The target was an Enterococcus [ribosomal protein bS18]-alanine N-acetyltransferase, an enzyme that acetylates the N-terminus of that ribosomal protein. The site spanned several β-strands and the adjoining loops and helix, where hydrophobic side chains lay among polar and acidic ones.

Target sequence: MKITSKHFFETTALATELHQVAENSYTYGSPWTVDQFIADIRNEQSEYLILEKAHIAGFLGYHQFLDEMEIFNLVVHTDEKHQGLGATLLKELFRVAEEDQMSQILLEVRVSNFSAQNLYLSHGFEIIARRKNYYQAPVEDALIMIKKVRPTLVK

Starting design, a three-helix minibinder of 76 residues: MSKKYKEKFREIFRELKGNYDNPKKRLELFYEFFELADELYEEAKKSGDEELLKKIDKLQKKNKKQLEDIEKEVKQ

At the outset, binder Phe9, Phe13 and Leu59 gathered around target Phe65, while binder Lys6, Arg10 and Lys17 paired with target Asp67, Glu68 and Asp40. All structures and outcomes here were computed, not measured.

## Step 1: Arg10Gly+Leu59Gln+Lys62Ser+Gln66Asp

Binder Arg10, on helix 1, formed a salt bridge with target Glu68, while Leu59, Lys62 and Gln66 on helix 3 met target Phe65, Glu44 (faintly) and Asn43. Relative to the start, these mutations weakened the predicted association. No reliable pose emerged, so the loss could not be traced to any one change.

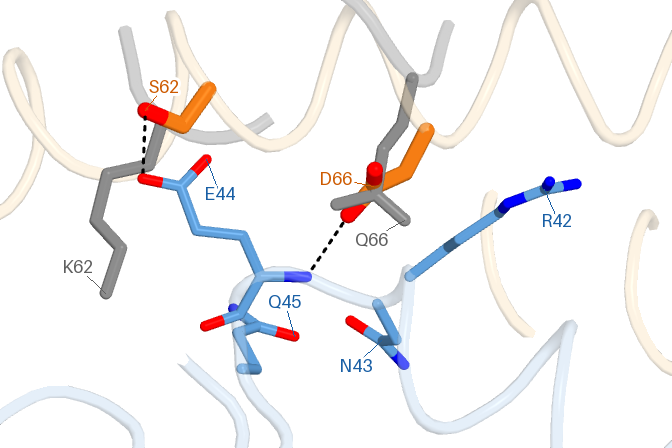
Gln66Asp and Lys62Ser near target Asn43, Glu44 and Gln45, with old side chains gray, new ones orange and target residues blue. Here and below, any dashes link polar atoms that lie close in one sampled model; the text goes by what most predictions agree on, which may be fewer bonds.

## Step 2: Leu59Gly

Binder Leu59, on helix 3, rested against target Phe65. Replacing it with glycine greatly helped predicted binding, and this became the current lead. The Gly59 backbone hydrogen-bonded to target Gln45, binder Phe9 and Leu40 reached target Leu66, and binder Arg10 met target Leu106. Removing the side chain probably let the helices settle closer to the target.

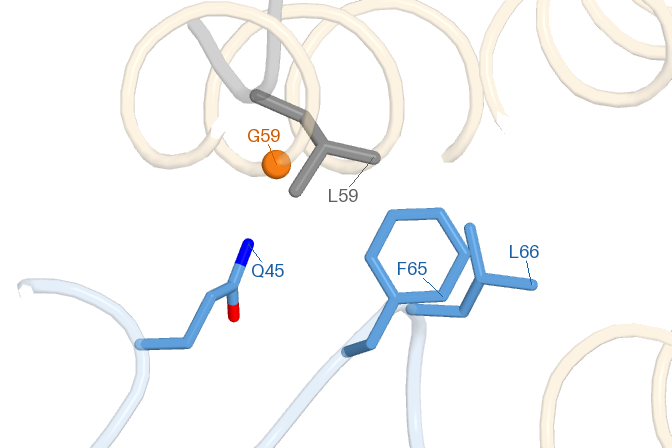
Leu59Gly beside target Gln45, Phe65 and Leu66.

## Step 3: Phe33Tyr

Binder Phe33 reached from helix 2 to target Phe65. Tyrosine here was predicted to weaken binding sharply. It held no stable target contact, and binder Gly59 lost its bond to target Gln45. The added hydroxyl may have fitted poorly in a snug, nonpolar spot.

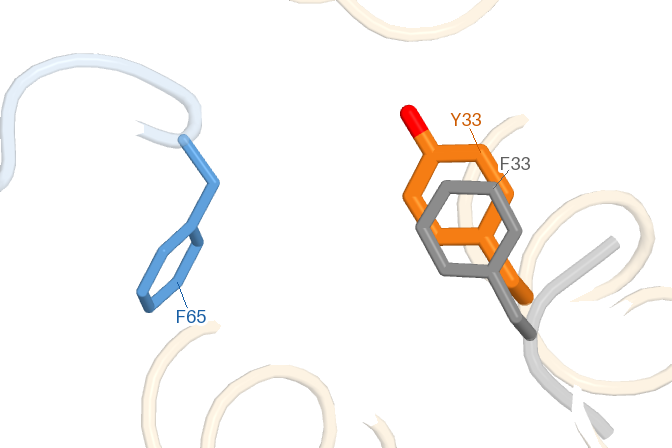
Phe33Tyr beside target Phe65.

## Step 4: Phe13Val

Binder Phe13, on helix 1, lay against target Gln45, His63 and Phe65. Valine, placed in the current lead, seemed highly unfavorable to modelled binding. The binder could not be placed reliably; a short, branched side chain probably could not cover the surface that the ring had.

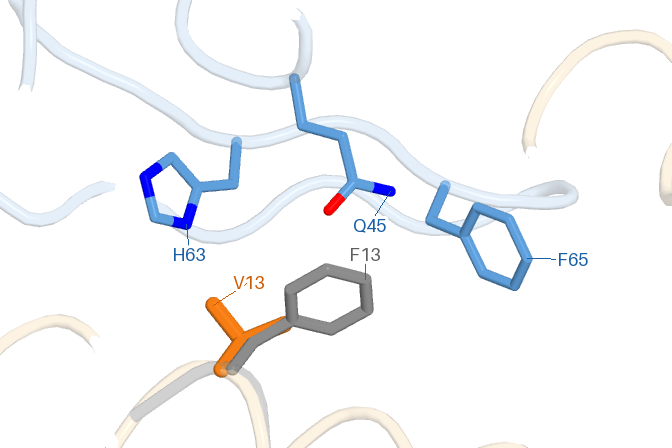
Phe13Val beside target Gln45, His63 and Phe65.

## Step 5: Leu52Ala+Gln66Met

On binder helix 3, Leu52 grazed target Leu66, and Gln66 hydrogen-bonded to target Asn43. Relative to the current lead, the pair greatly weakened the predicted association, leaving the pose uncertain. Methionine lacks glutamine's hydrogen-bonding amide and alanine offers less packing than leucine, so either could have contributed.

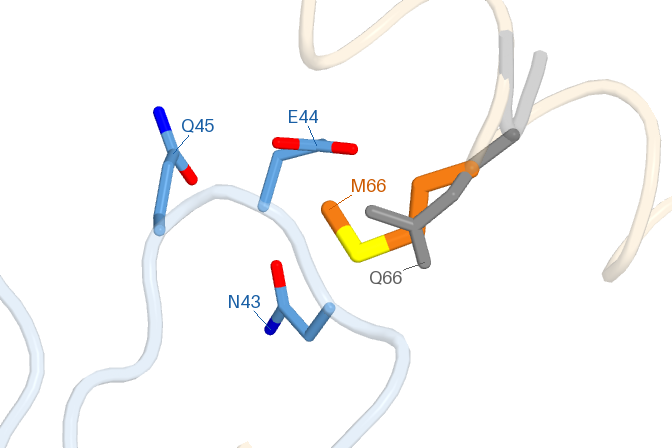
Gln66Met near target Asn43, Glu44 and Gln45.

## Step 6: Phe9Met+Arg10Tyr+Leu52Thr+Ile56Tyr

Binder Phe9 covered target Phe65 and Leu66, a patch that binder Leu52 and Ile56 only brushed, while binder Arg10 engaged target Glu68 and Leu106. The combination badly hurt computed binding and gave no dependable pose. It disturbed both hydrophobic packing and a salt bridge, and their effects could not be separated.

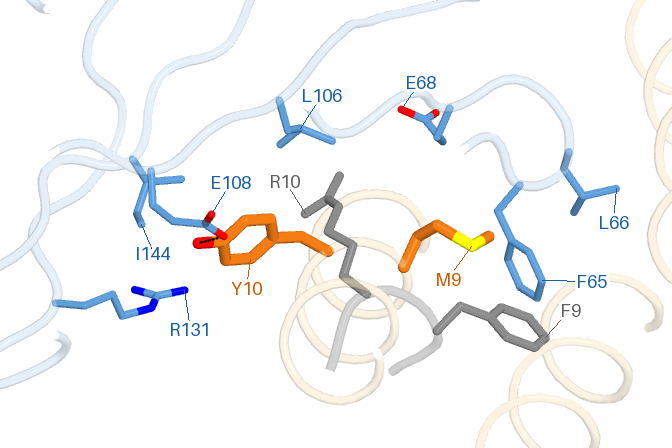
Arg10Tyr and Phe9Met near target Phe65, Leu66, Glu68 and Leu106.

## Step 7: Arg10Asp

Binder Arg10 paired with target Glu68 and leaned on target Leu106. Aspartate was predicted to weaken binding severely. No convincing complex formed, plausibly because a short, negative side chain now faced the target's glutamate.

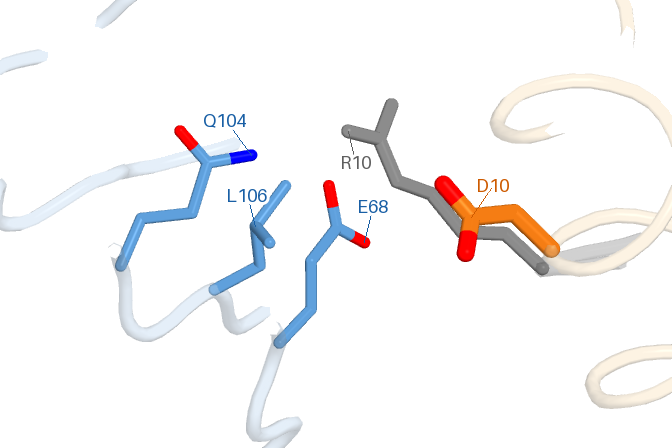
Arg10Asp, laid onto the earlier design's pose, near target Glu68, Gln104 and Leu106.

## Step 8: Asp49Asn+Lys55Arg

Binder Asp49, in a loop, had no lasting target contact, and Lys55 on helix 3 touched target Leu66. The pair appeared favorable to predicted binding and joined the current lead. Binder Asn49 hydrogen-bonded to the backbone of target Leu153. Binder Arg55 bonded to the backbones of target Leu66 and Asp100 and lay against target Leu66 and Leu153, while binder Lys6 and Glu51 also engaged the target's C-terminal tail. Arginine's several hydrogen-bond donors probably suited the exposed backbone, though neither mutation was tested alone.

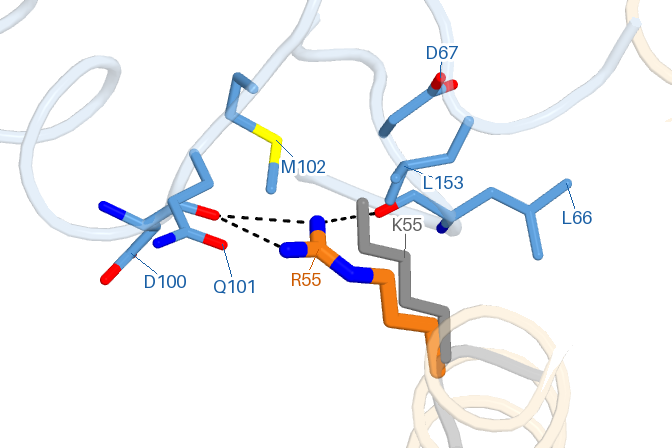
Lys55Arg among target Leu66, Asp100 and Leu153.

## Step 9: Asp57Glu+Gln66Asp

On binder helix 3, Asp57 had no consistent target partner, and Gln66 hydrogen-bonded to target Asn43. The pair did not appreciably alter the predicted association and was not kept. Binder Asp66 bonded to the backbone of target Glu44, but binder Asn49 lost its bond to target Leu153, perhaps an even trade.

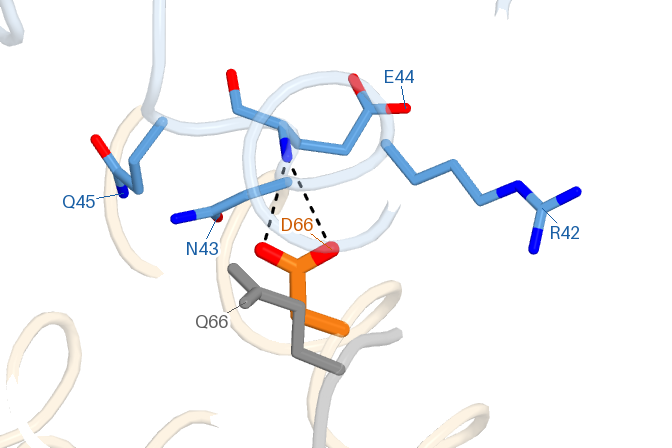
Gln66Asp near target Asn43, Glu44 and Gln45.

## Step 10: Asn63Arg

Binder Asn63, on helix 3, hydrogen-bonded to target Gln45. Arginine greatly hurt modelled binding. It still touched target Gln45 but without that bond, and binder Lys17 and Tyr20 lost bonds to target Ser46 and Asn43. In this background, the longer side chain may have unsettled the fit along that target loop.

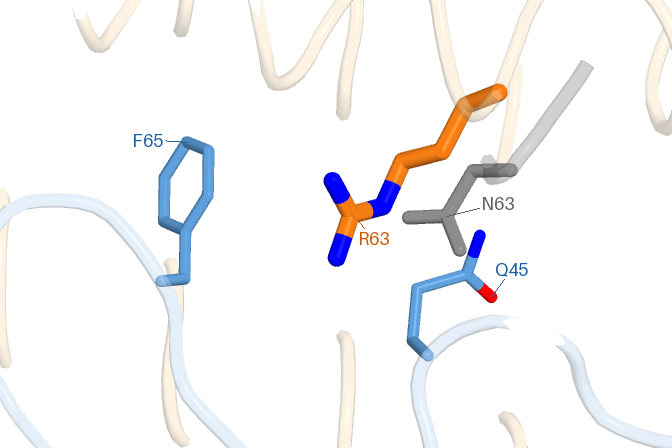
Asn63Arg beside target Gln45 and Phe65.

## Step 11: Asp21Thr

Binder Asp21, in the loop after helix 1, skimmed target Gln36. Threonine was predicted to leave binding about unchanged and was not kept. It made no persistent target contact, suggesting a peripheral position.

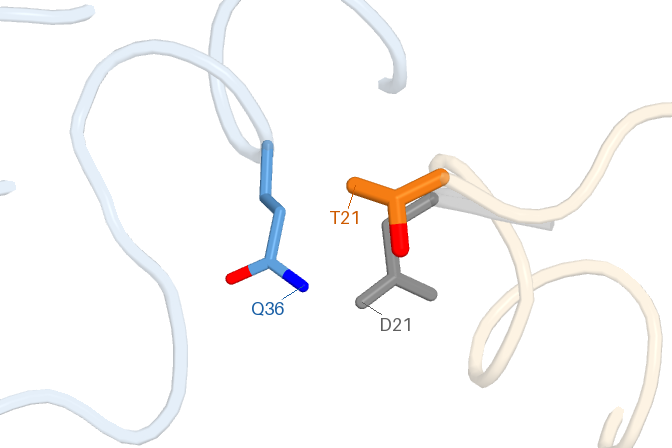
Asp21Thr near target Gln36.

## Step 12: Glu11Trp+Phe13Lys+Arg14Ile+Arg55Asp

Binder Glu11 had no regular target contact, Phe13 covered the patch around target Phe65, Arg14 touched target Tyr134 near the like-charged Arg131, and Arg55 held the target backbone. Together, the mutations seemed strongly unfavorable to predicted binding, and the pose was unresolved. Losing the ring at binder position 13 or the donors at 55 could explain this, but neither change was isolated.

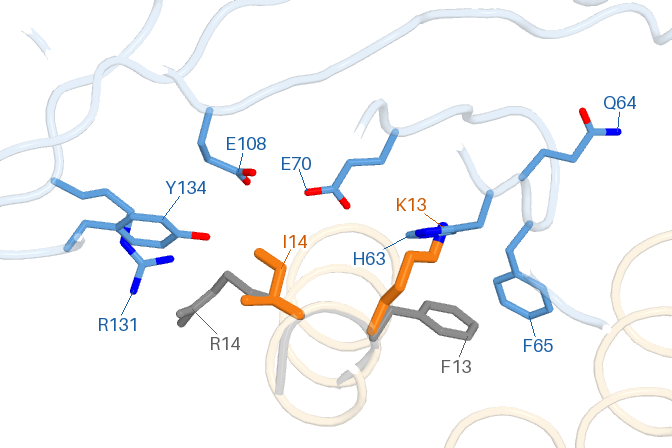
Arg14Ile and Phe13Lys, laid onto the earlier design's pose, near target His63, Phe65, Arg131 and Tyr134.

## Step 13: Phe13Lys+Tyr20Pro+Glu51Asp+Arg55Ala

Binder Phe13 met target Phe65, and binder Tyr20 rested on target Trp32 while bonding to target Asp40 and Asn43. Binder Glu51 and Arg55 both touched target Leu153. Relative to the current lead, this set greatly weakened the computed association. No trustworthy pose remained, probably because several anchors went at once.

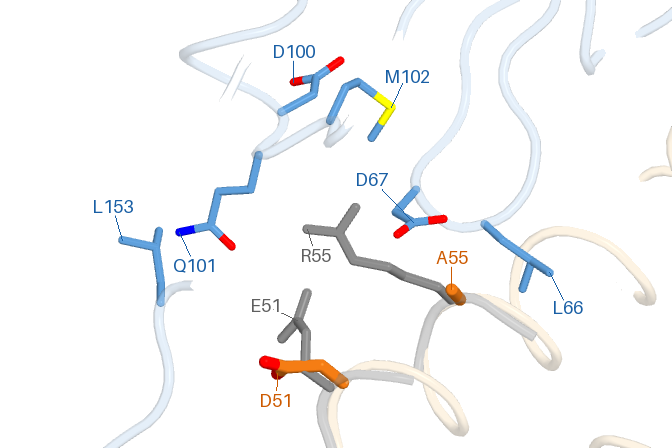
Arg55Ala and Glu51Asp near target Leu66, Asp100 and Leu153.

## Step 14: Arg10Met

Binder Arg10 still joined target Glu68 and Leu106. Methionine, long but uncharged, severely hurt predicted binding. It only grazed target Glu70 and Leu106, and binder Lys17 and Tyr20 lost their polar links to target Asp40. Together with Arg10Asp, this suggested that the position needed positive charge, and that length alone was insufficient.

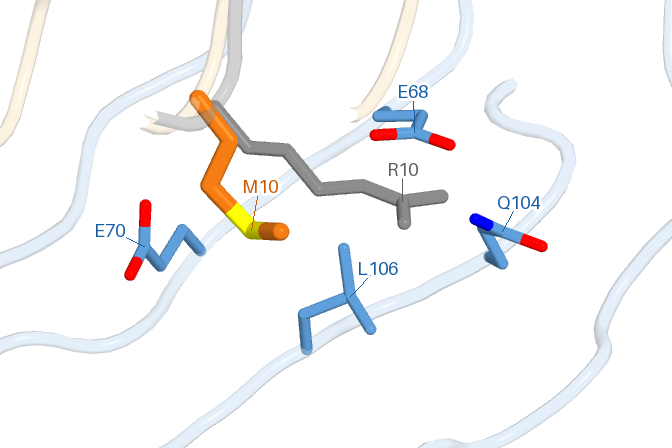
Arg10Met near target Glu68, Glu70 and Leu106.

## Step 15: Ser2Val+Asp21Thr+Asn63Arg+Gln66Asp

Binder Ser2 contacted target Val154 and Lys155, Asp21 skimmed target Gln36, and Asn63 and Gln66 bonded to target Gln45 and Asn43, respectively. The set was predicted to strengthen binding and became the current lead.

Binder Arg63 hydrogen-bonded to target Gln45 and the Gln64 backbone and lay against target Phe65. Binder Asp66 bonded to target Gln45 and the Glu44 and Gln45 backbones. Binder Val2 still touched target Lys155, and binder Thr21 stayed marginal. Asn63Arg had fared badly alone, so its effect apparently depended on context. Binder Asp66, about a helical turn away, may have positioned the arginine, although that pair was never tested by itself.

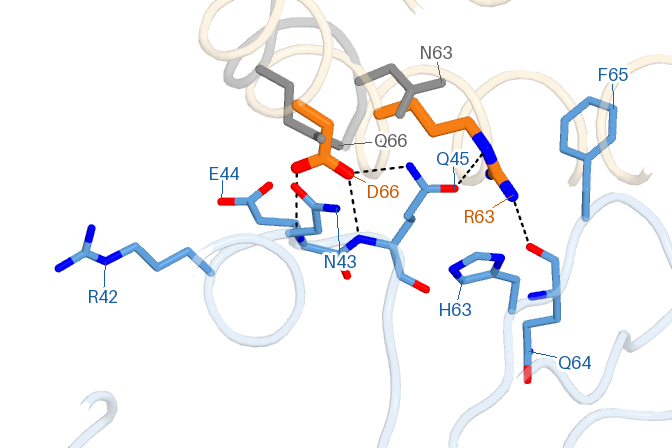
Gln66Asp and Asn63Arg along target Glu44, Gln45, Gln64 and Phe65.

## Step 16: Arg10Lys+Arg55Ala+Arg63Asn+Asp66Gln

Binder Arg10 engaged target Glu68, Gln104 and Leu106, binder Arg55 bonded to target Leu66 and Gln101, and binder Arg63 and Asp66 held target Gln45. In the current lead, these mutations seemed very unfavorable to modelled binding, and no credible pose resulted. Keeping a positive charge at binder position 10 did not preserve the interface, but the other changes prevented a verdict on lysine.

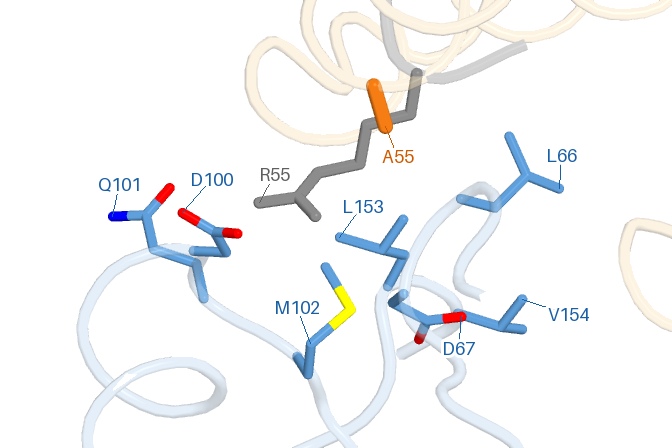
Arg55Ala near target Leu66, Asp100 and Gln101.

## The resulting design

The best design came from step 15 and was predicted to bind far better than the start. It carried Ser2Val+Asp21Thr+Asp49Asn+Lys55Arg+Leu59Gly+Asn63Arg+Gln66Asp.

Final sequence: MVKKYKEKFREIFRELKGNYTNPKKRLELFYEFFELADELYEEAKKSGNEELLKRIDKGQKKRKKDLEDIEKEVKQ

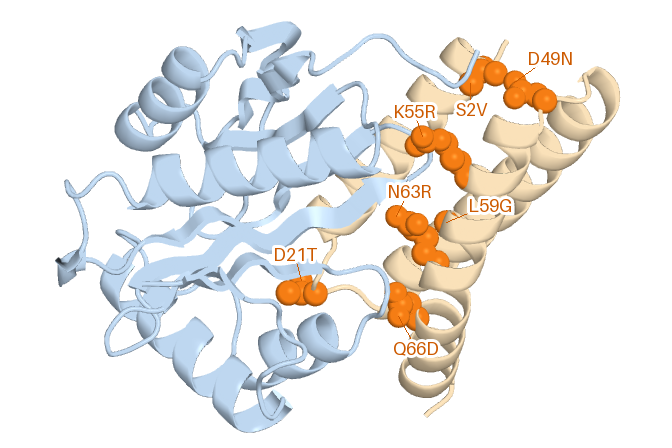
The final complex, with the target pale blue, the binder pale orange and side chains that differ from the start as orange spheres.

## What this target wanted

The predictions favored a hydrophobic center over target Phe65 and Leu66, built from binder Phe9, Phe13, Phe33 and Leu40, with glycine at 59 apparently allowing a close fit. Around it, binder Lys6, Arg10, Arg14 and Lys17 supplied positive charges for target Asp67, Glu68, Glu108 and Glu70. At the edges, the predictions favored hydrogen bonds to the target backbone: binder Asn49 with Arg55 toward the target's tail and Leu66, and binder Arg63 with Asp66 around target Gln45.

The clearest binder changes to avoid, by these predictions, were shrinking Phe13, adding a hydroxyl to Phe33, removing or reversing the charge of Arg10, and introducing Arg63 on its own.